A tyrosine stands out from a loop of the target, a single-stranded DNA binding protein from an unclassified Caudoviricetes virus. Beside it lie strands bearing aromatic, aliphatic and charged side chains, and a nanobody is modelled against this surface. Every structure and binding outcome here is computed by prediction rather than measured.

Target: MAMPTISGSNATVFGGKDQELKYDVGQYGAYVLFNLGMQKAKKDQYGEWETTAKTTIKAAAYGELAEFIKDNIQHLDKVDFTAEMTGVDLWEGKDGTQANIQVKILTIGAPFRKKEDSGY

Starting nanobody: QVQLVESGGGSVQAGGSLRLSCVASGDISGILVMGWFRQAPGKEREGVAALFPSDGTTYYADSVKGRFTVSLDNAKNTVYLQMNSLKPEDTALYYCAAYKLGSGGPLSLDLEFYWGQGTQVTVSA

In silico complex, binder last:
């Protein structure tokens, strides 16, 4: 049975408390854990940017994909991704109960950039 | 918290079959992997078989490939281990296990690992 899929573009990768992605090798192979941050913004009537939505997704990847992420993606990198929903992290933050979607990564990589933006 | 309860262990002669069951309850949303470990006397605990509920992908230890099958009944939140062509070397305490992304928000990046109490499988020659 297929689980719901979601996709995101230009998401920011975040590590945990140590600002690193969590990589390890378990009994069933490698895994990597990290967060994906995304926000939407709009200009207000004065031309200033205002964030209108913000979300954080807790993500896991396994196997060869975990190895690729460990070797190529780090804290604060930008990525495009597709993922399957696996659950929700309900936790108590300073502002009360928070809910964050949990996902299993299917695809992940660098977002498109125009050539002049690369500075080379 | 996730609770895992195994059943189906017992004694069987070599060549026989057993089917283990593991019922998951509690906060079971977000379970990434369900599967089976085993521990024989004097040996380290080893992974036997696992299943990813999201896409049905399975993994098996080489020693059980072709003989054991892991499956999931989502409606009952139950993972099964069908064990065929059993050998004396399969004698062990079999544990159900589940991996879940840890709670505690974005700063907490860990897997939460849950175990059942185990069910004994004994295979006599």
């Amino acid at each position: 049975m297929a689980m719901p899929t979601i996709s995101g573009s230009n998401a920011t990768v975040f590590g945990g408390k140590d600002q690193e992605l969590k990589y390890d090798v378990g009994q069933y192979g490698a895994y990597v854990l990290f967060n994906l941050g995304m926000q939407k913004a709009k200009k207000d009537q004065y031309g200033e940017w205002e964030t209108t939505a913000k979300t954080t997704i807790k993500a896991a990847a396994y196997g060869e994909l975990a190895e690729f992420i460990k070797d190529n993606i780090q804290h604060l990198d930008k990525v495009d991704f597709t993922a399957e929903m696996t659950g929700v992290d309900l936790w108590e933050g300073k502002d009360g109960t928070q809910a964050n979607i949990q996902v299993k990564i299917l695809t992940i990589g660098a977002p498109f950039r125009k050539k002049e933006d690369s500075g080379y | 918290q996730v609770q895992l309860v195994e059943s189906g262990g017992g004694s069987v002669q070599a060549g026989g079959s057993l089917r283990l069951s593991c019922v998951a309850s509690g906060d079971i949303s977000g379970i990434l992997v369900m599967g089976w470990f085993r521990q024989a006397p004097g040996k380290e605990r080893e992974g036997v078989a696992a299943l990813f509920p999201s896409d049905g992908t399975t993994y098996y230890a080489d020693s059980v490939k072709g003989r054991f099958t892991v499956s999931l009944d989502n409606a009952k939140n139950t993972v099964y281990l069908q064990m065929n062509s059993l050998k004396p070397e399969d004698t062990a305490l079999y544990y159900c296990a589940a991996y879940k992304l840890g709670s505690g928000g974005p700063l907490s990046l860990d897997l939460e690992f849950y175990w059942g109490q185990g069910t004994q499988v004994t295979v006599s020659a």

Numbering runs sequentially along each chain. Edited residues belong to the binder, and the partners they contact belong to the target.

## Design 1: position 54

Methionine goes in place of CDR2's Ser54, which hydrogen bonds to Glu84. Benchmarked against the start, the variant ranks lower for predicted binding and is dropped. No reliable pose emerges, though methionine plausibly suits this polar spot poorly.

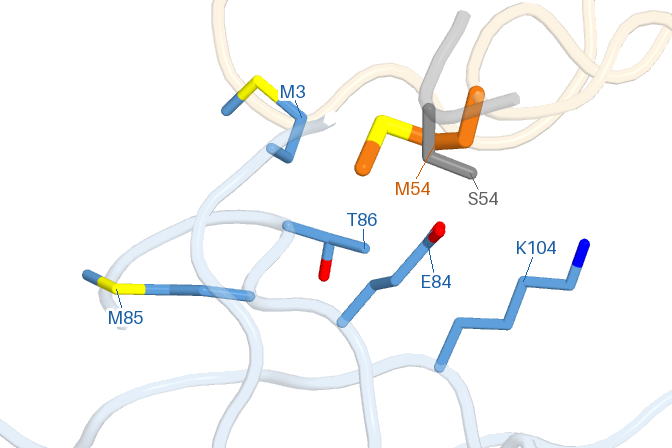
Methionine (orange) in place of Ser54 (gray), with target residues in blue, including Met3, Glu84 and Lys104. The close-ups each come from a single predicted structure, whose polar contacts are dashed; some don't hold up in repeat predictions, and the text doesn't count them.

## Design 2: positions 54, 101 and 107

Glutamine goes in place of Ser54, Glu84's partner. In CDR3, tryptophan replaces Leu101, which touches target Leu33, Lys58, Ala60 and Gln102, and serine replaces Leu107, which lies against Lys17. What follows is a predicted impairment of binding, so the start stands. The pose is too uncertain to assign blame.

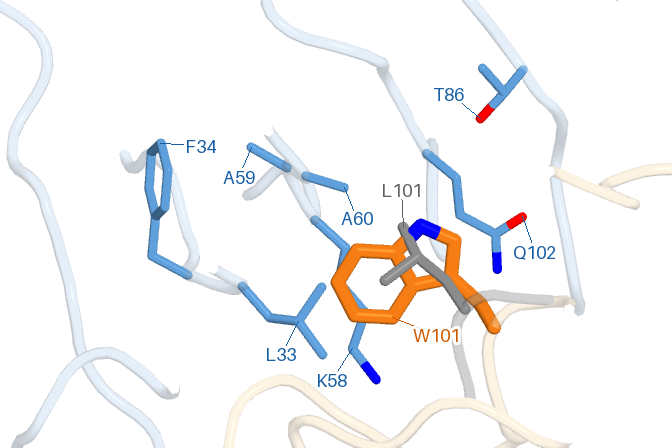
Tryptophan in place of Leu101, near target Leu33, Lys58 and Gln102.

## Design 3: position 33

Leucine goes in place of CDR1's Val33, which rests on the loop tyrosine, Tyr28. Put simply, the binder is expected to stick more tightly, and this becomes the working design. Leucine keeps that contact, while binder Ser54 gains a backbone bond to Met3 and binder Ala49 loses one to Tyr28. The longer side chain may reseat the nanobody.

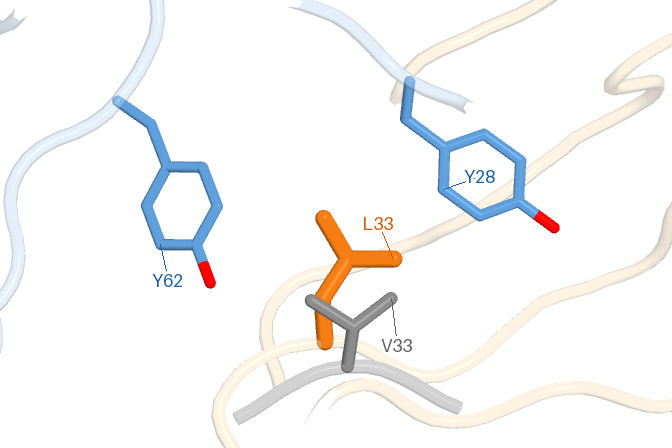
Leucine in place of Val33, near target Tyr28 and Tyr62.

## Design 4: positions 52, 101 and 107

Tryptophan goes in place of CDR2's Phe52, which contacts Tyr62 and Lys104. Phenylalanine replaces Leu101, now against target Leu33, Lys58 and Gln102, and glycine replaces Leu107 beside Lys17. Under these edits, predicted binding is better, and all three carry forward.

Trp52 keeps both partners, Phe101 adds Ala59 and Ala60, and Gly107 retains only the backbone bond to Lys17. Broader aromatic packing may contribute, but the effects are not separated here.

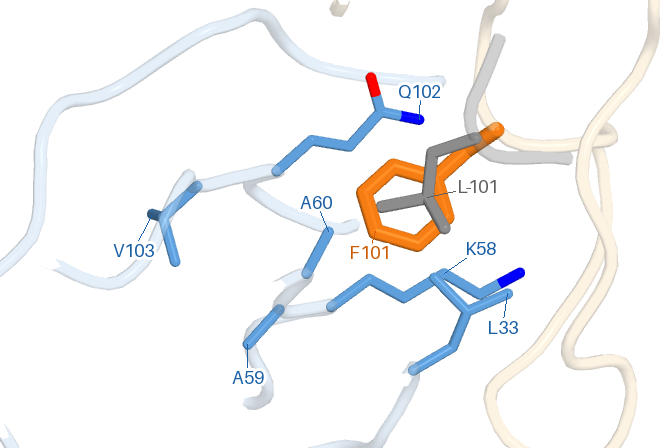
Phenylalanine in place of Leu101, near target Lys58, Ala59 and Ala60.

## Design 5: position 113

Tyrosine goes in place of CDR3's Phe113, which grazes Gln27. The edit is worth a look, because one added hydroxyl impairs predicted binding. Tyr113 finds no lasting partner and is discarded. So marginal a contact hardly explains the decline.

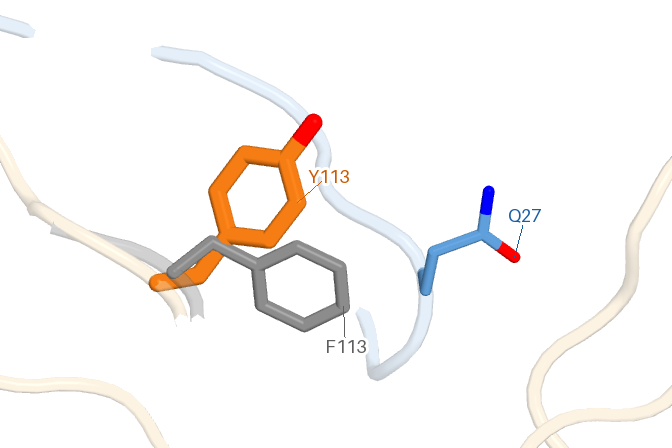
Tyrosine in place of Phe113, near target Gln27.

## Design 6: positions 33, 50 and 101

Arginine goes in place of binder Leu33 and valine in place of Ala50, both against Tyr28. Glutamate replaces Phe101, whose contacts include Ala59 and Ala60. The combination seems to hurt predicted binding greatly and is rejected. No dependable pose remains; putting charges into two packing positions is a plausible cause.

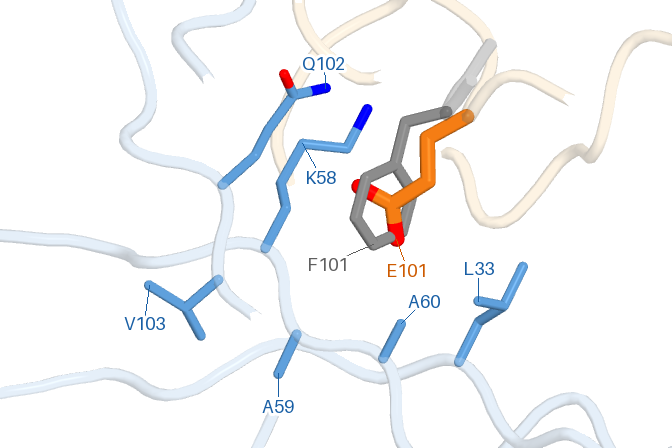
Glutamate in place of Phe101, near target Lys58, Ala60 and Gln102.

## Design 7: position 103

Proline goes in place of CDR3's Ser103, which hydrogen bonds to Asp89. Against the working design, it ranks about equally for predicted binding, so serine stays. Proline only brushes Lys58 and Asp89, and binder Gly104 loses its Asp89 bond. A salt bridge from binder Asp110 to Lys22 may compensate.

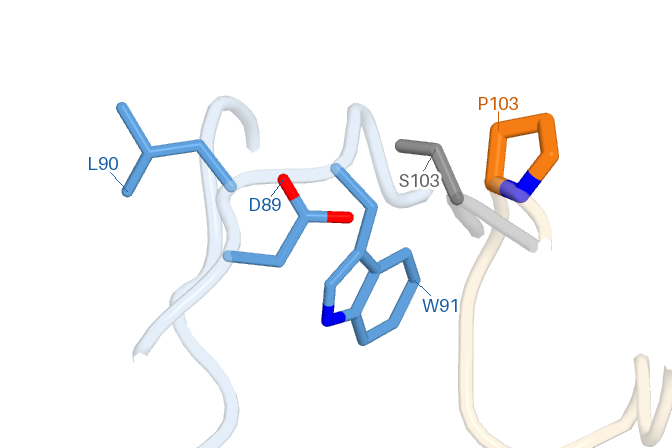
Proline in place of Ser103, near target Asp89 and Trp91.

## Design 8: positions 59 and 106

Histidine goes in place of CDR2's Tyr59, which touches Tyr28, and alanine in place of CDR3's Pro106, which sits against Thr56 and Trp91. The predicted consequence is impaired binding, and neither is kept. His59 still meets Tyr28. Ala106 preserves a backbone bond to Asn35 but loses proline's packing, a possible source of the decline.

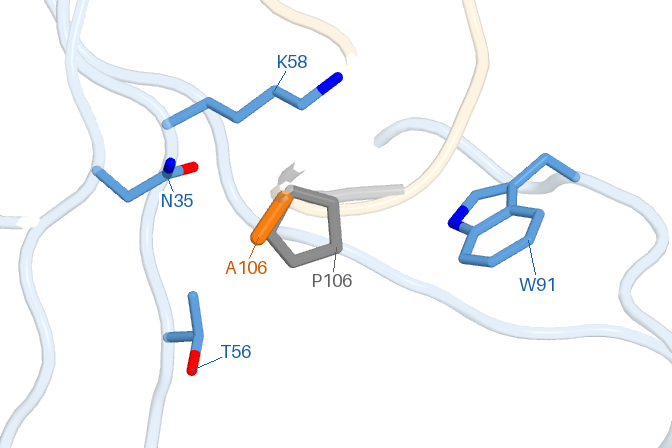
Alanine in place of Pro106, near target Asn35, Thr56 and Trp91.

## Design 9: positions 99 and 108

In CDR3, histidine goes in place of Tyr99, another neighbor of Tyr28, and tyrosine in place of Ser108, whose backbone bonds to Lys58. In short, the binder is predicted to stick far more tightly, and both edits join the working design.

His99 packs against Tyr62 and hydrogen bonds to it, while Tyr108 keeps the backbone bond. Binder Leu32 gains Ala60, and binder Asp110 pairs with Lys22. Engaging Tyr62 is an attractive explanation, although neither edit is tested alone.

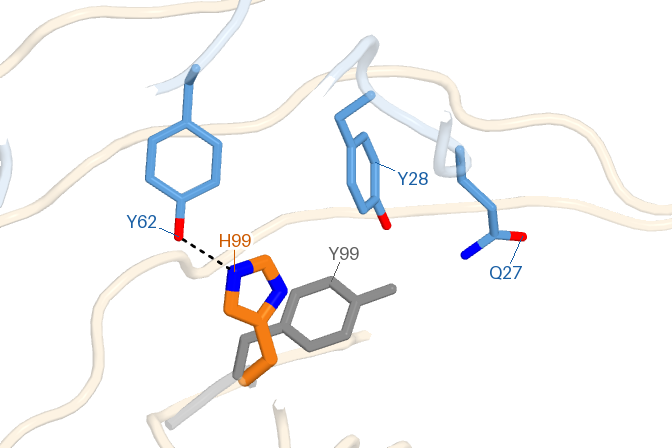
Histidine in place of Tyr99, near target Tyr28 and Tyr62.

## Design 10: position 107

Leucine returns in place of Gly107, whose backbone bonds to Lys17. Under this reversal, modelled binding is worse, so glycine stays. Leucine regains its packing on Lys17, but binder Gly104 loses a bond to Asn100. Glycine may permit a loop shape that matters more than the extra contact.

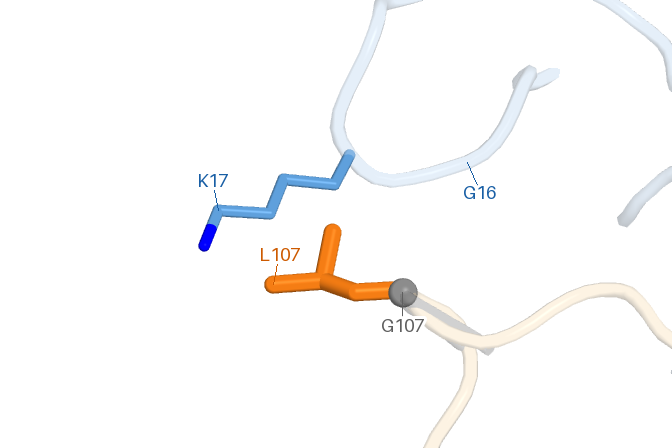
Leucine in place of Gly107, near target Gly16 and Lys17.

## Design 11: positions 32 and 52

Isoleucine goes in place of CDR1's Leu32, which touches Ala60 and Thr86, and serine in place of Trp52, which spans Tyr62 and Lys104. The pair is instructive because it severely impairs predicted binding, and it is dropped. Ile32 trades Ala60 for Tyr62, Ser52 reaches only Lys104, and binder Trp36 and Tyr59 release Tyr28. Removing the large ring may unsettle this region.

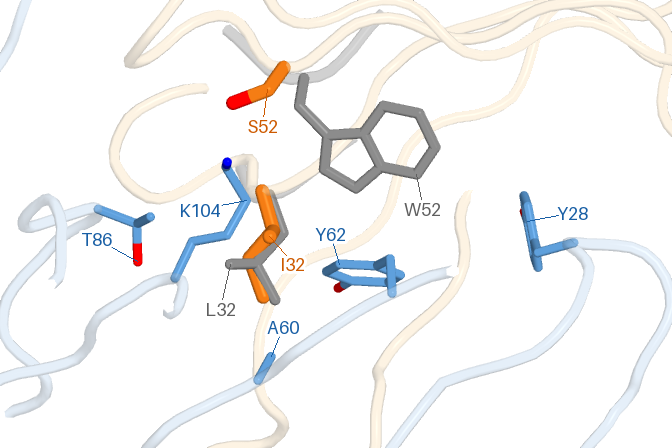
Isoleucine in place of Leu32 and serine in place of Trp52, near target Tyr62, Thr86 and Lys104.

## Design 12: position 101

Tryptophan goes in place of Phe101, which lies against Lys58, Ala59, Ala60 and Gln102. The edit seems to hurt computed binding badly, so phenylalanine remains. Tryptophan keeps those partners, adding target Leu33 and a hydrogen bond to Thr86, yet binder His99 stops packing against Tyr62. The larger ring probably gains contacts at the expense of the surrounding fit.

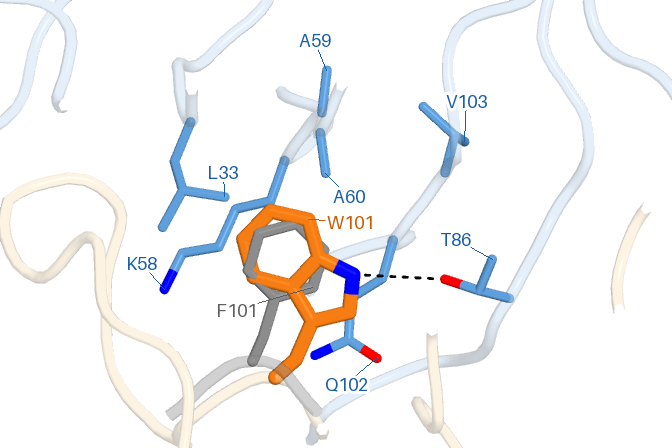
Tryptophan in place of Phe101, near target Leu33, Ala60 and Thr86.

## Design 13: positions 54 and 105

Asparagine goes in place of Ser54 and leucine in place of CDR3's Gly105, whose backbones bond to Met3 and Lys58 respectively. Compared with the working design, the variant ranks far lower for predicted binding and is set aside. Asn54 bonds to Glu84 and touches Thr86 and Lys104, while Leu105 meets Trp91. Both backbone bonds disappear, as does binder His99's packing on Tyr62, perhaps outweighing the gains.

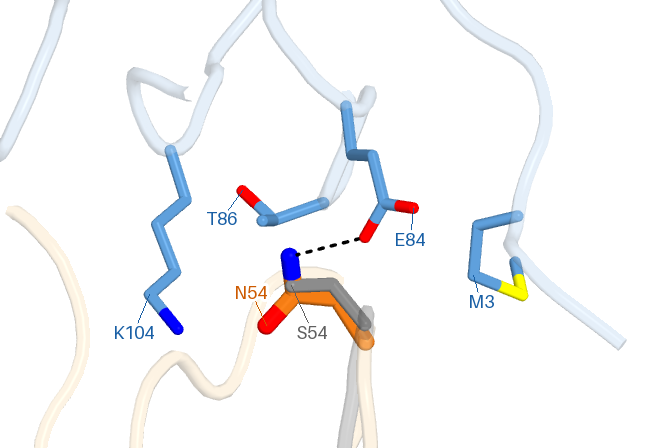
Asparagine in place of Ser54, near target Met3, Glu84 and Lys104.

## Design 14: positions 30, 33 and 108

Leucine goes in place of CDR1's Gly30, which skims Thr86, Gly87 and Gln102. Asparagine replaces binder Leu33 on Tyr28, and glutamine replaces Tyr108 at Lys58. What follows is weaker predicted binding, and none is retained. Leu30 packs along Gly87, Val88 and Asp89, and the other two keep their partners. The cost may be indirect, since binder Leu32 leaves Ala60 and binder Asp110 loses its salt bridge.

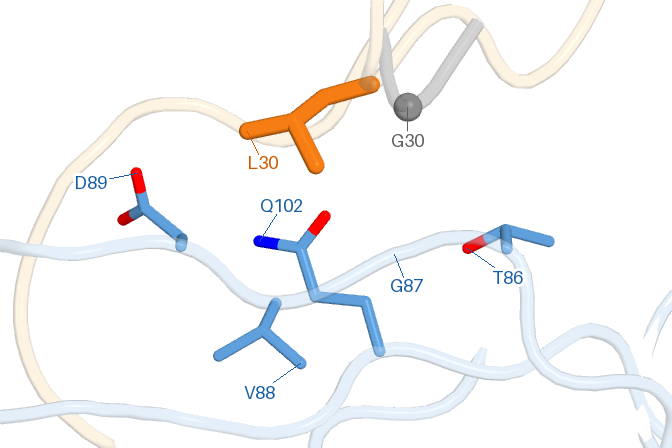
Leucine in place of Gly30, near target Gly87, Val88 and Asp89.

## Design 15: positions 101, 107 and 108

Tyrosine goes in place of Phe101 on the Ala59 and Ala60 patch. Phenylalanine replaces Gly107 and glutamine replaces Tyr108, backbone partners of Lys17 and Lys58 respectively. Put simply, the binder is expected to stick far less tightly, so the working design stands.

Tyr101 adds hydrogen bonds to the target backbone, Phe107 covers Gly16 and Lys17, and Gln108 keeps its bond. However, binder Leu32, His99 and Gly104 lose contacts, suggesting that the added bulk disturbs the fit.

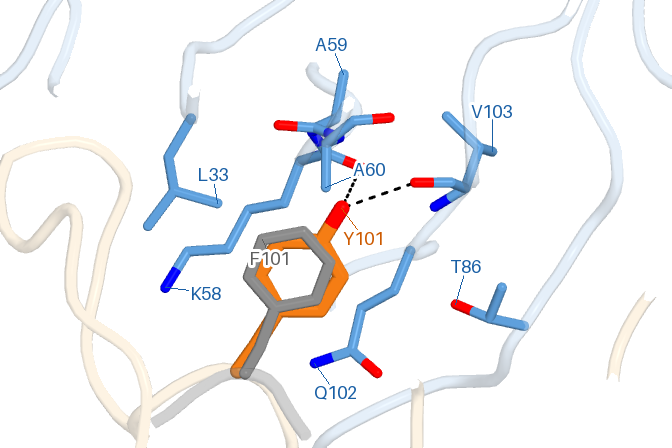
Tyrosine in place of Phe101, near target Lys58, Ala59, Ala60 and Val103.

## What the target favors

Design 9 is the best overall, with a confidently modelled interface and far better predicted binding than the start.

Final nanobody: QVQLVESGGGSVQAGGSLRLSCVASGDISGILLMGWFRQAPGKEREGVAALWPSDGTTYYADSVKGRFTVSLDNAKNTVYLQMNSLKPEDTALYYCAAHKFGSGGPGYLDLEFYWGQGTQVTVSA

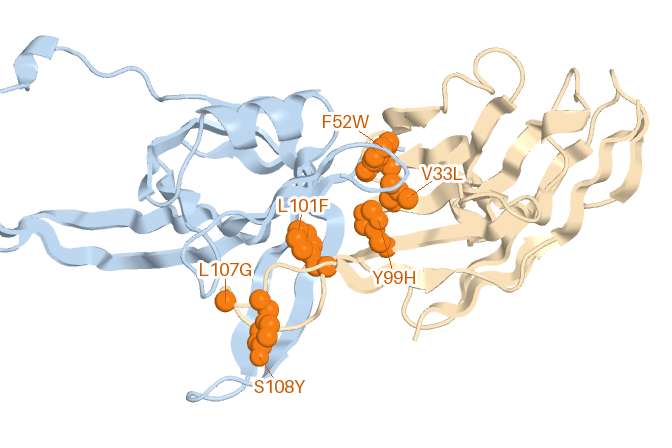
The final complex, with the target pale blue, the binder pale orange and side chains that differ from the start as orange spheres.

The predictions favor a binder that engages two target tyrosines: Tyr28 through binder Leu33, Ala50 and Tyr59, and Tyr62 through the rings of Trp52 and His99, each introduced alongside other edits. At binder position 101, they favor phenylalanine against target Ala59 and Ala60. The following CDR3 stretch does best with glycines at 105 and 107, Pro106 against target Trp91, and Tyr108, while its backbone bonds to target Lys17, Lys58 and Asp89. Binder Asp55 and Asp110 supply charges opposite target lysines.

The predictions disfavor tryptophan at binder position 101 and bulk at 54 or 107. Combined edits also caution against charges at 33 and 101 or a small residue at 52. Here, extra contacts often accompany weaker predicted binding when established ones are lost.